# Nanobody mutations against a Noviherbaspirillum DUF2158 protein

The target is a DUF2158 domain-containing protein from Noviherbaspirillum, possibly just one domain of it. The binder is a nanobody (VHH) of 117 residues.

Target sequence: MASVITHHSVRIVTLEPGDTVATQGLPGDIILEDIGRGWITHFIDEDGTVESYEDPFDTYNKALGSAKAAAEYQASGE

Starting binder: QVQLQESGGGLVQPGGSLRLSCAASGFTDSIYLYRWYRQAPGEEREFVAFIILDRGLANYADSVKGRFTISRDNGKNTLYLQMNSLKPEDTAVYFCVATTDFGEDSWGQGTQVTVSS

In silico complex, binder last:
């Protein structure tokens, strides 16, 4: 079961093993996925389009901190 | 611990430019994310820009997009904010923020930017 935090009204979803972006993501979400060699980030647009940064962060804290920065950016524009 | 010192603020006319600097010291090797925030008198702090160091990825608040550029020197612990086409609404104390791999945020003490005729 994925864990979810809300930062500046943006959901940041951390996938658990077996979860997928398709099963856990909602429009506007930032999704963190462990791919074994690091953490990649998925951004879901308001229309449901997924855009991914596939160059992984080597730690969860870097991925989470970067997602929080992205959430702060989204909040400032919307 | 990381310590930050901002500089480069000052008084400038509308339409002018300033470049802010943020010098980092201490355990700077673990910094992976910088942000700029600003605060006008009587208001809450407002996000301005961030940069993720190992990606070179930068984003900006809509109010400054196209006018401000965040950057840093490679291999150096200095963060910059280039501010062009300044408006009176940009008047604020500007803070840099560094985030370490362990999730710790360090804030500078701020530098005043005043845009006035």
């Amino acid at each position: 079961m994925a864990s979810v935090i809300t930062h500046h009204s943006v959901r940041i979803v951390t996938l658990e093993p077996g979860d997928t972006v398709a099963t856990q993501g909602l429009p506007g979400d930032i999704i963190l996925e462990d791919i074994g060699r690091g953490w990649i980030t998925h951004f879901i647009d308001e229309d449901g389009t997924v855009e991914s940064y596939e160059d992984p962060f080597d730690t969860y804290n870097k991925a989470l901190g970067s997602a929080k920065a992205a959430a702060e950016y989204q909040a400032s524009g919307e | 611990q990381v310590q930050l010192q901002e500089s480069g603020g000052g008084l400038v006319q509308p339409g002018g430019s300033l470049r802010l600097s943020c010098a980092a010291s201490g355990f700077t090797d673990s910094i992976y994310l910088y942000r700029w925030y600003r605060q006008a008198p009587g208001e809450e702090r407002e996000f301005v820009a961030f940069i993720i160091l190992d990606r070179g990825l930068a984003n900006y608040a809509d109010s400054v997009k196209g006018r401000f550029t965040i950057s840093r020197d490679n291999g150096k612990n200095t963060l910059y904010l280039q501010m062009n086409s300044l408006k009176p609404e940009d008047t604020a104390v500007y803070f840099c923020v560094a985030t370490t791999d362990f999730g710790e945020d360090s804030w500078g003490q701020g530098t005043q930017v005043t845009v006035s005729s």

The site comprises a target loop (Y53 and D55 through T59) and helical residues between N61 and G77. Numbering is sequential along each chain, not by an antibody scheme. All structures and outcomes here are computed, and none is measured experimentally.

Every mutation is in the binder and is made on the incumbent, the best design so far. The first incumbent is the starting design, which the modelling cannot place reliably on the target.

Mutant 1. R55->F replaces a CDR2 arginine, which has no established contacts, with an aromatic ring. The binder's predicted hold on the target loosens. The mutant has no reliable placement either, so contacts cannot explain the drop.

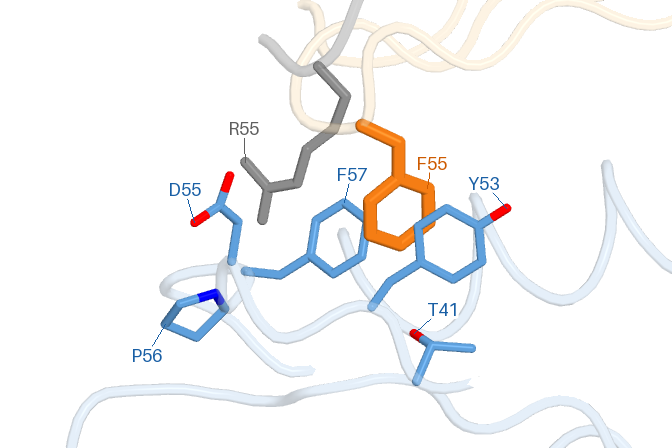
R55->F near target T41, Y53, D55, P56 and F57, with the old side chain gray, the new one orange and target residues blue. These views use one predicted model apiece and draw its polar contacts as dashes; only those that persist from model to model count as bonds in the text.

Mutant 2. D54->R and R55->Q reverse one CDR2 charge and remove the next, neither having a known partner. The target is predicted to be engaged worse than by the incumbent. The pose stays uncertain, and the two effects cannot be separated.

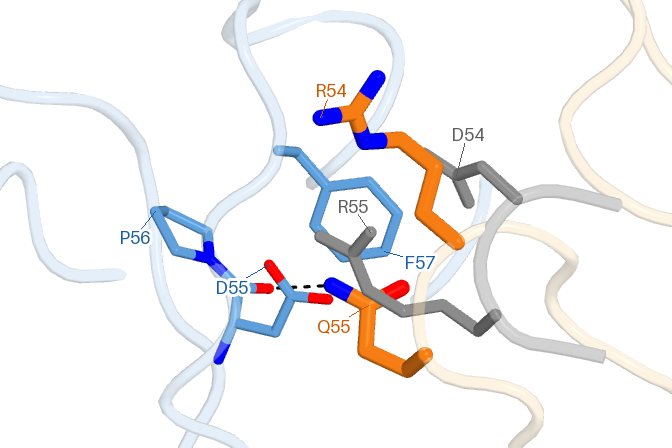
D54->R and R55->Q beside target D55, P56 and F57.

Mutant 3. L33->V shortens a CDR1 leucine whose contacts are unresolved. The modelled complex seems more loosely bound. Valine has less nonpolar reach, but there is no dependable structure to show whether that is the cause.

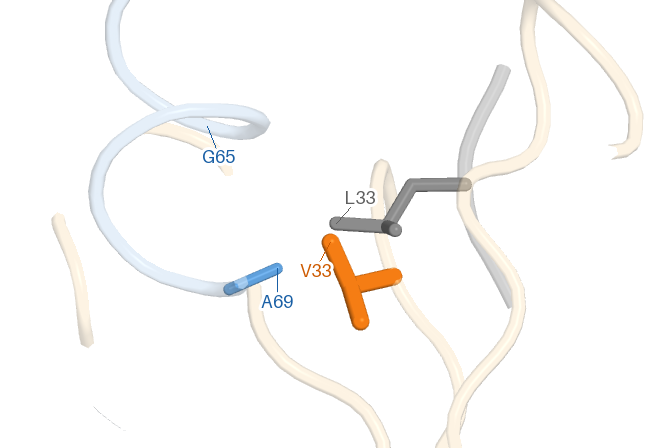
L33->V near target G65 and A69.

Mutant 4. I52->S and L57->V shrink two nonpolar CDR2 residues, both without assigned contacts. Against the incumbent, the pair is predicted to make a poorer binder. Placement remains unclear, so the loss of hydrophobic surface is only a possible explanation.

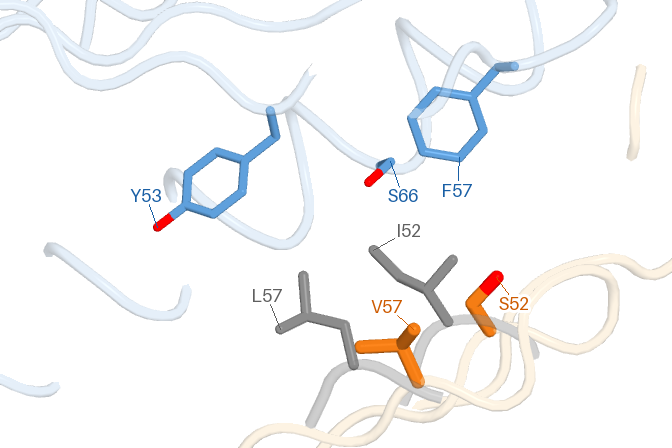
I52->S and L57->V with target Y53, F57 and S66.

Mutant 5. L33->T and L57->R exchange two leucines of unknown contact for a polar and a charged residue. The variant is predicted to have lower affinity. No trustworthy pose emerges, and neither mutation can be singled out.

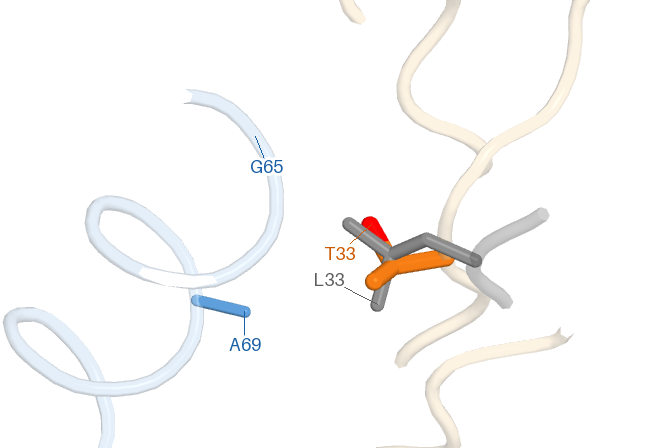
L33->T next to target G65 and A69.

Mutant 6. R55->S puts a small polar side chain in place of the arginine, still without a defined partner. It leaves the binder weaker in the prediction. The complex is again unresolved and offers no reason.

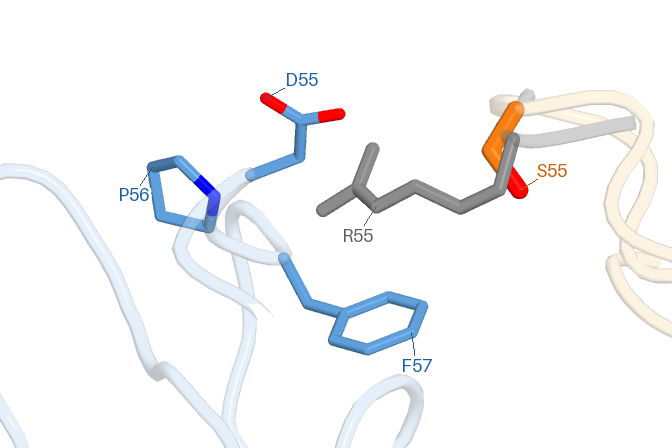
R55->S near target D55, P56 and F57.

Mutant 7. Y32->F removes the hydroxyl from a CDR1 tyrosine with no established contacts. The computed hold on the target tightens, and this mutant becomes the incumbent. A credible pose now appears, with binder F32 resting against target K62 and G65. Glycine leaves an exposed patch of helix and lysine offers a hydrocarbon stem, which probably suit a plain ring better than one whose hydroxyl needs a partner.

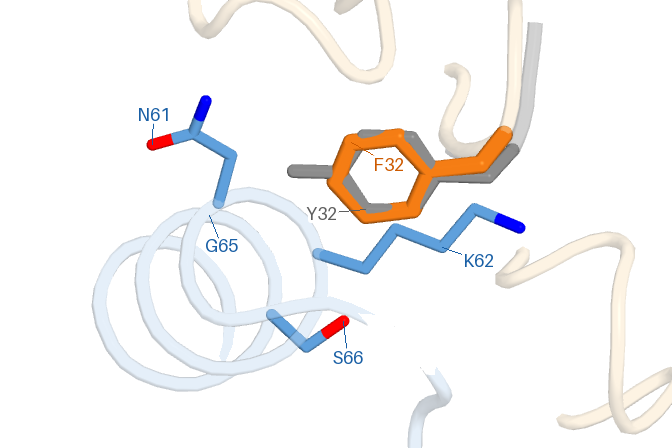
Y32->F among target N61, K62, G65 and S66.

Mutant 8. F50->I and I52->V reduce two CDR2 side chains. Binder F50 lies against target A69 and Y73, and binder I52 against target F57. With both mutations in place, predicted engagement is far worse than the incumbent's. The pose is no longer reliable, plausibly because the smaller residues underfill the nonpolar surface between the target's helix and loop.

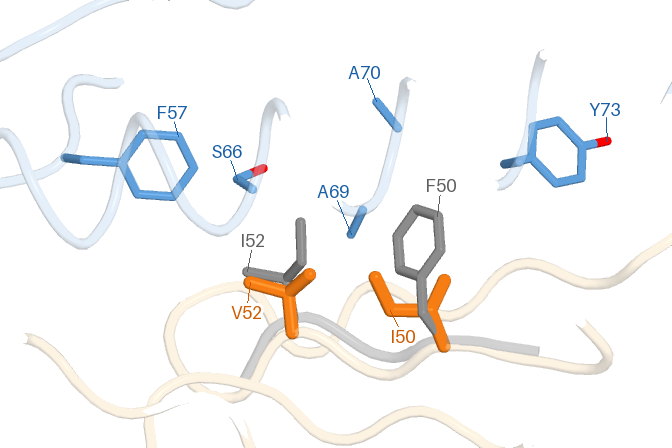
F50->I and I52->V with target F57, S66, A69, A70 and Y73.

Mutant 9. R35->G deletes a CDR1 side chain that lies against target E72 and forms a salt bridge with it. The modelled complex seems much more loosely bound, and the binder cannot be placed with confidence. Loss of the charge pair is a likely cause, although glycine may also make the binder's backbone less stable.

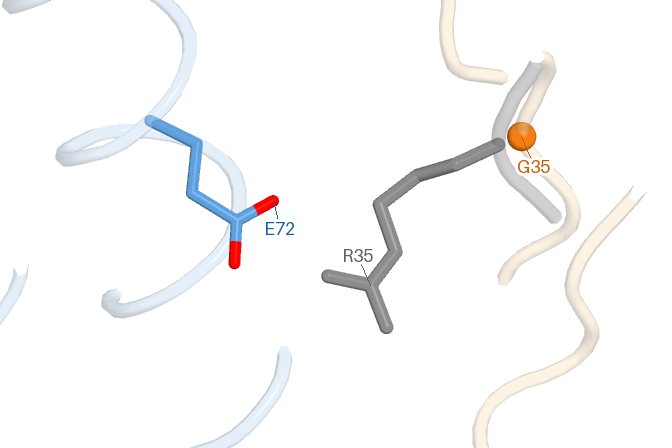
R35->G, laid onto the earlier design's pose, with target E72.

Mutant 10. I52->V, now alone, takes one carbon from the residue touching target F57. It is predicted to give a poorer binder than the incumbent. The pose becomes uncertain, suggesting that isoleucine's full reach matters. The drop is smaller than in mutant 8, so F50->I probably added to that loss.

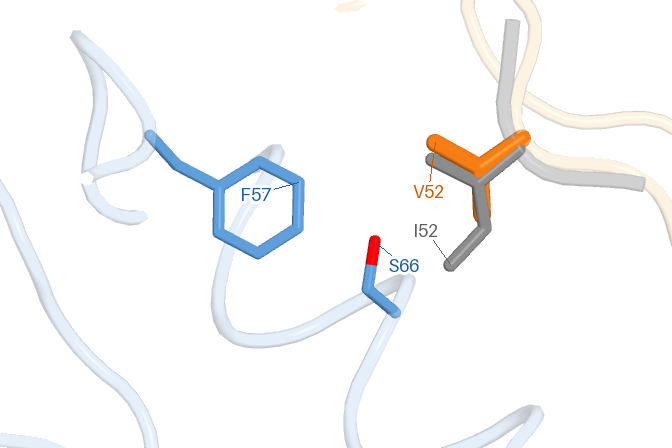
I52->V beside target F57 and S66.

Mutant 11. R55->F is tried again, now with binder F32 present. The arginine touches target D55 and F57 and hydrogen-bonds to the backbone of target D55. The variant is predicted to have higher affinity and becomes the incumbent.

Binder F55 spreads over target Y53, D55, P56 and F57. Binder F32 also reaches target F57 and binder I52 reaches target Y53, while binder R35 keeps its salt bridge but no longer lies against target E72. A ring among these aromatic and proline residues seems to outweigh the lost hydrogen bond. The same mutation lost in mutant 1, so its benefit may depend on the pose that came with F32.

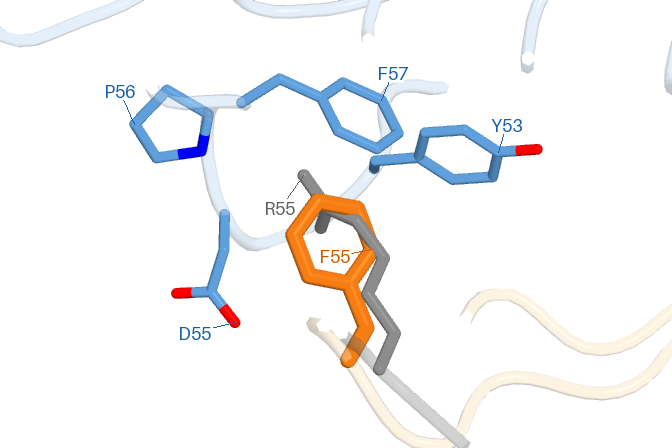
R55->F with target Y53, D55, P56 and F57.

Mutant 12. R35->Y replaces the arginine, which now touches target A69 and pairs with target E72. It leaves a binder predicted to be much weaker, with no dependable pose. Tyrosine keeps bulk where glycine did not, so the two results together point to the positive charge as what counts.

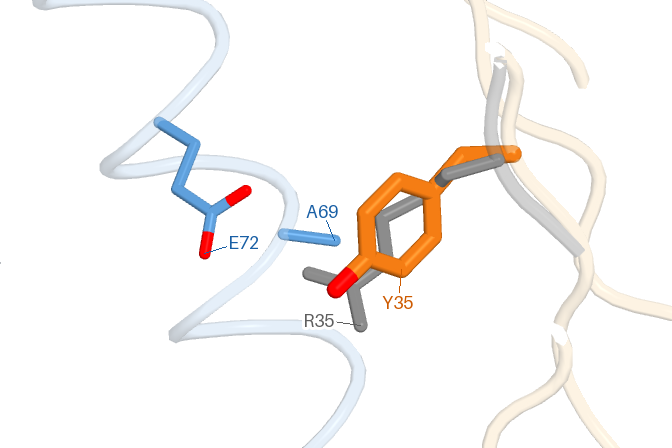
R35->Y near target A69 and E72.

Mutant 13. D101->E lengthens a CDR3 acid that rests against target K62. The predicted hold loosens. Binder E101 keeps that contact and adds a backbone hydrogen bond to target N61, so the contacts do not account for the decline.

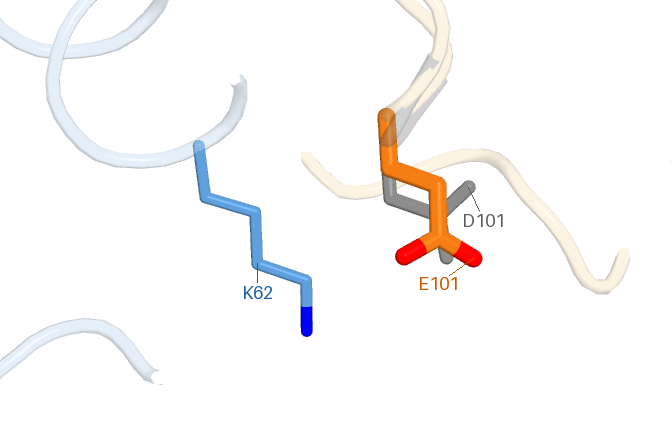
D101->E beside target K62.

Mutant 14. D54->N neutralizes a CDR2 acid that forms a salt bridge with target K62 but also sits near the like charge of target D58. The target is predicted to be engaged far worse than by the incumbent, and placement becomes unreliable. Since asparagine is about the same size, the attraction to the lysine appears to be worth more than relief from the repulsion.

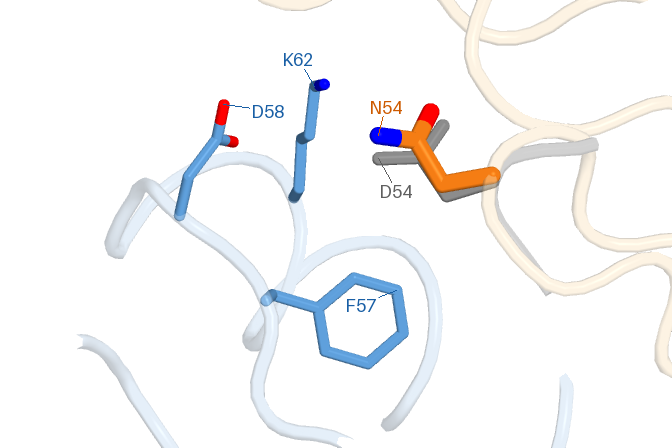
D54->N, laid onto the earlier design's pose, with target F57, D58 and K62.

Mutant 15. L33->Y and L57->Q alter the leucines that touch target A69 and Y53, respectively. The computed complex seems much more loosely bound and has no credible pose. Tyrosine may crowd the helix, or glutamine may be too polar for the target's ring, but the pairing cannot tell these apart.

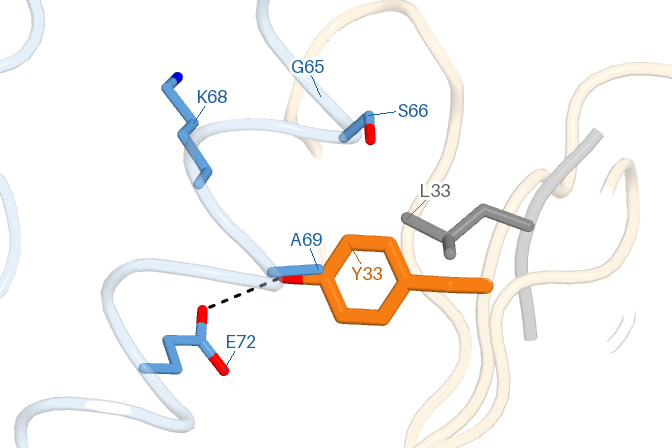
L33->Y with target G65, S66, K68, A69 and E72.

Mutant 16. D54->E and N59->Y enlarge two CDR2 residues. Binder D54 pairs with target K62 near target D58, and binder N59 touches target Y73. Against the incumbent, the pair is predicted to make a far better binder, and both mutations are carried forward.

Binder E54 keeps the salt bridge, remains near target D58 and now touches target F57. Binder Y59 contacts both target Y53 and Y73. Elsewhere, binder L33 gains target S66 and binder R35 again lies against target E72. A longer acid and a ring linking loop to helix could each help, and neither is tested alone.

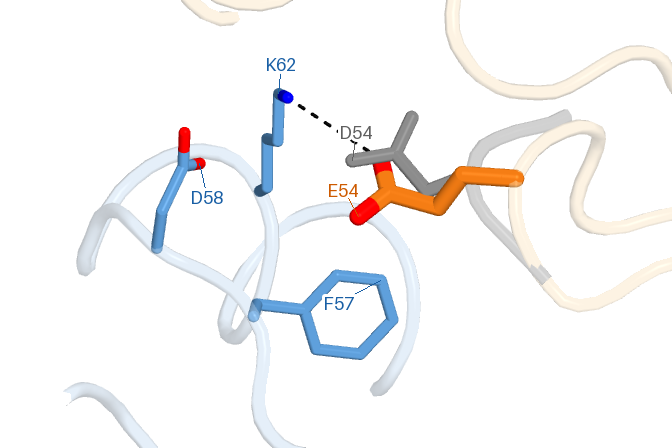
D54->E with target F57, D58 and K62.

Mutant 17. Y59->W enlarges the ring that contacts target Y53 and Y73. The variant is predicted to have much lower affinity. Binder W59 retains only target Y73, while binder F32 and E54 lose target F57 and binder I52 loses target Y53. The larger ring probably shifts the binder away from the target loop.

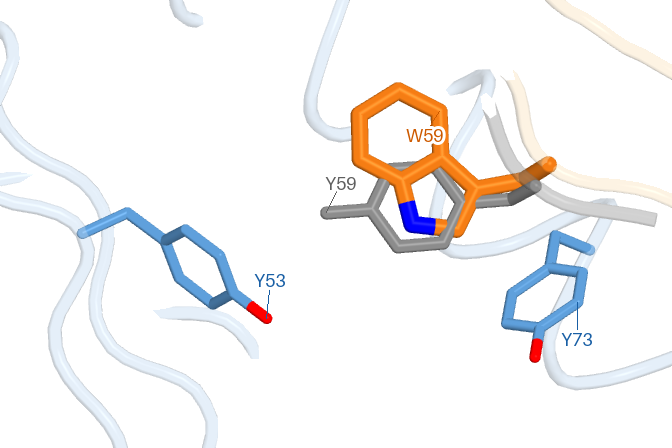
Y59->W near target Y53 and Y73.

Mutant 18. F102->I replaces a CDR3 ring that only grazes target N61. It leaves the binder about equally good in the prediction, and the incumbent stays. Isoleucine makes similarly marginal contact, which suggests that this position contributes little.

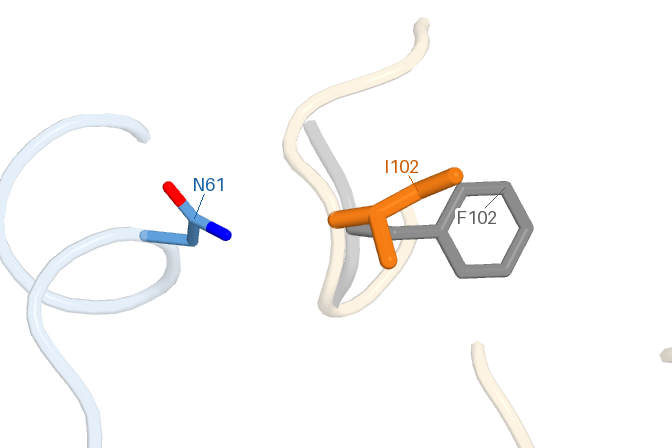
F102->I beside target N61.

Mutant 19. R35->Y is repeated on the current incumbent, where the arginine both touches and pairs with target E72. The predicted hold loosens greatly. This time a pose persists, with binder Y35 against target A69 and the salt bridge gone. Binder D101 gains a backbone hydrogen bond to target N61, but binder F32, L33 and I52 lose target F57, S66 and Y53, respectively. The charge pair seems to help seat the wider interface.

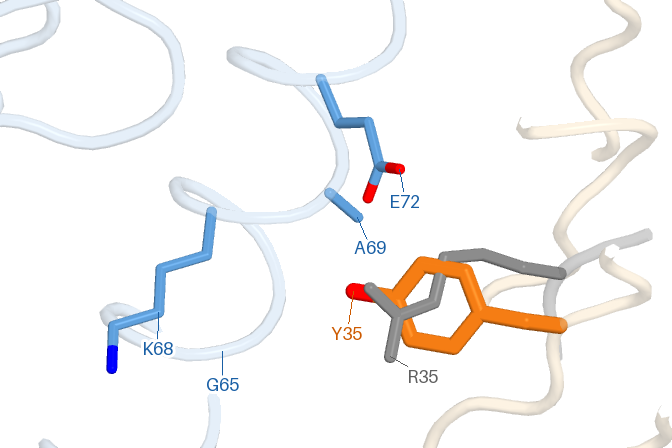
R35->Y with target G65, K68, A69 and E72.

The best design overall is mutant 16, which carries Y32->F, D54->E, R55->F and N59->Y. It has a confidently modelled interface and is predicted to bind far better than the start.

Final binder: QVQLQESGGGLVQPGGSLRLSCAASGFTDSIFLYRWYRQAPGEEREFVAFIILEFGLAYYADSVKGRFTISRDNGKNTLYLQMNSLKPEDTAVYFCVATTDFGEDSWGQGTQVTVSS

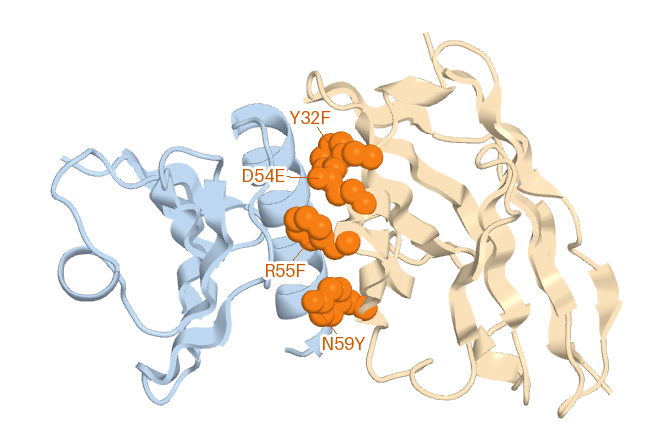
The whole final complex, with the target pale blue, the binder pale orange and side chains that differ from the start as orange spheres.

For this target, the predictions favor a close-fitting aromatic and nonpolar surface supported by complementary charges. They favor arginine at binder position 35 for target E72, and an acid at binder position 54 for target K62 despite nearby target D58. They favor phenylalanine at binder position 32 over target K62 and G65 and, with that in place, at binder position 55 over the target loop. Binder I52 suits target Y53 and F57, and binder Y59, introduced together with E54, spans target Y53 and Y73.

Binder L33 and F50 cover the helix around target A69, and binder L57 meets target Y53, though the evidence for each is less direct. In the framework, binder Y37 hydrogen-bonds to target E72 and binder F47 covers target E72, Y73 and S76, but neither is varied. In CDR3, aspartate is preferred to glutamate at 101, while 102 accepts either phenylalanine or isoleucine.

The predictions argue against removing the binder's charge at 35 or 54, shrinking its nonpolar side chains at 33, 50 or 52, and enlarging 59 to tryptophan.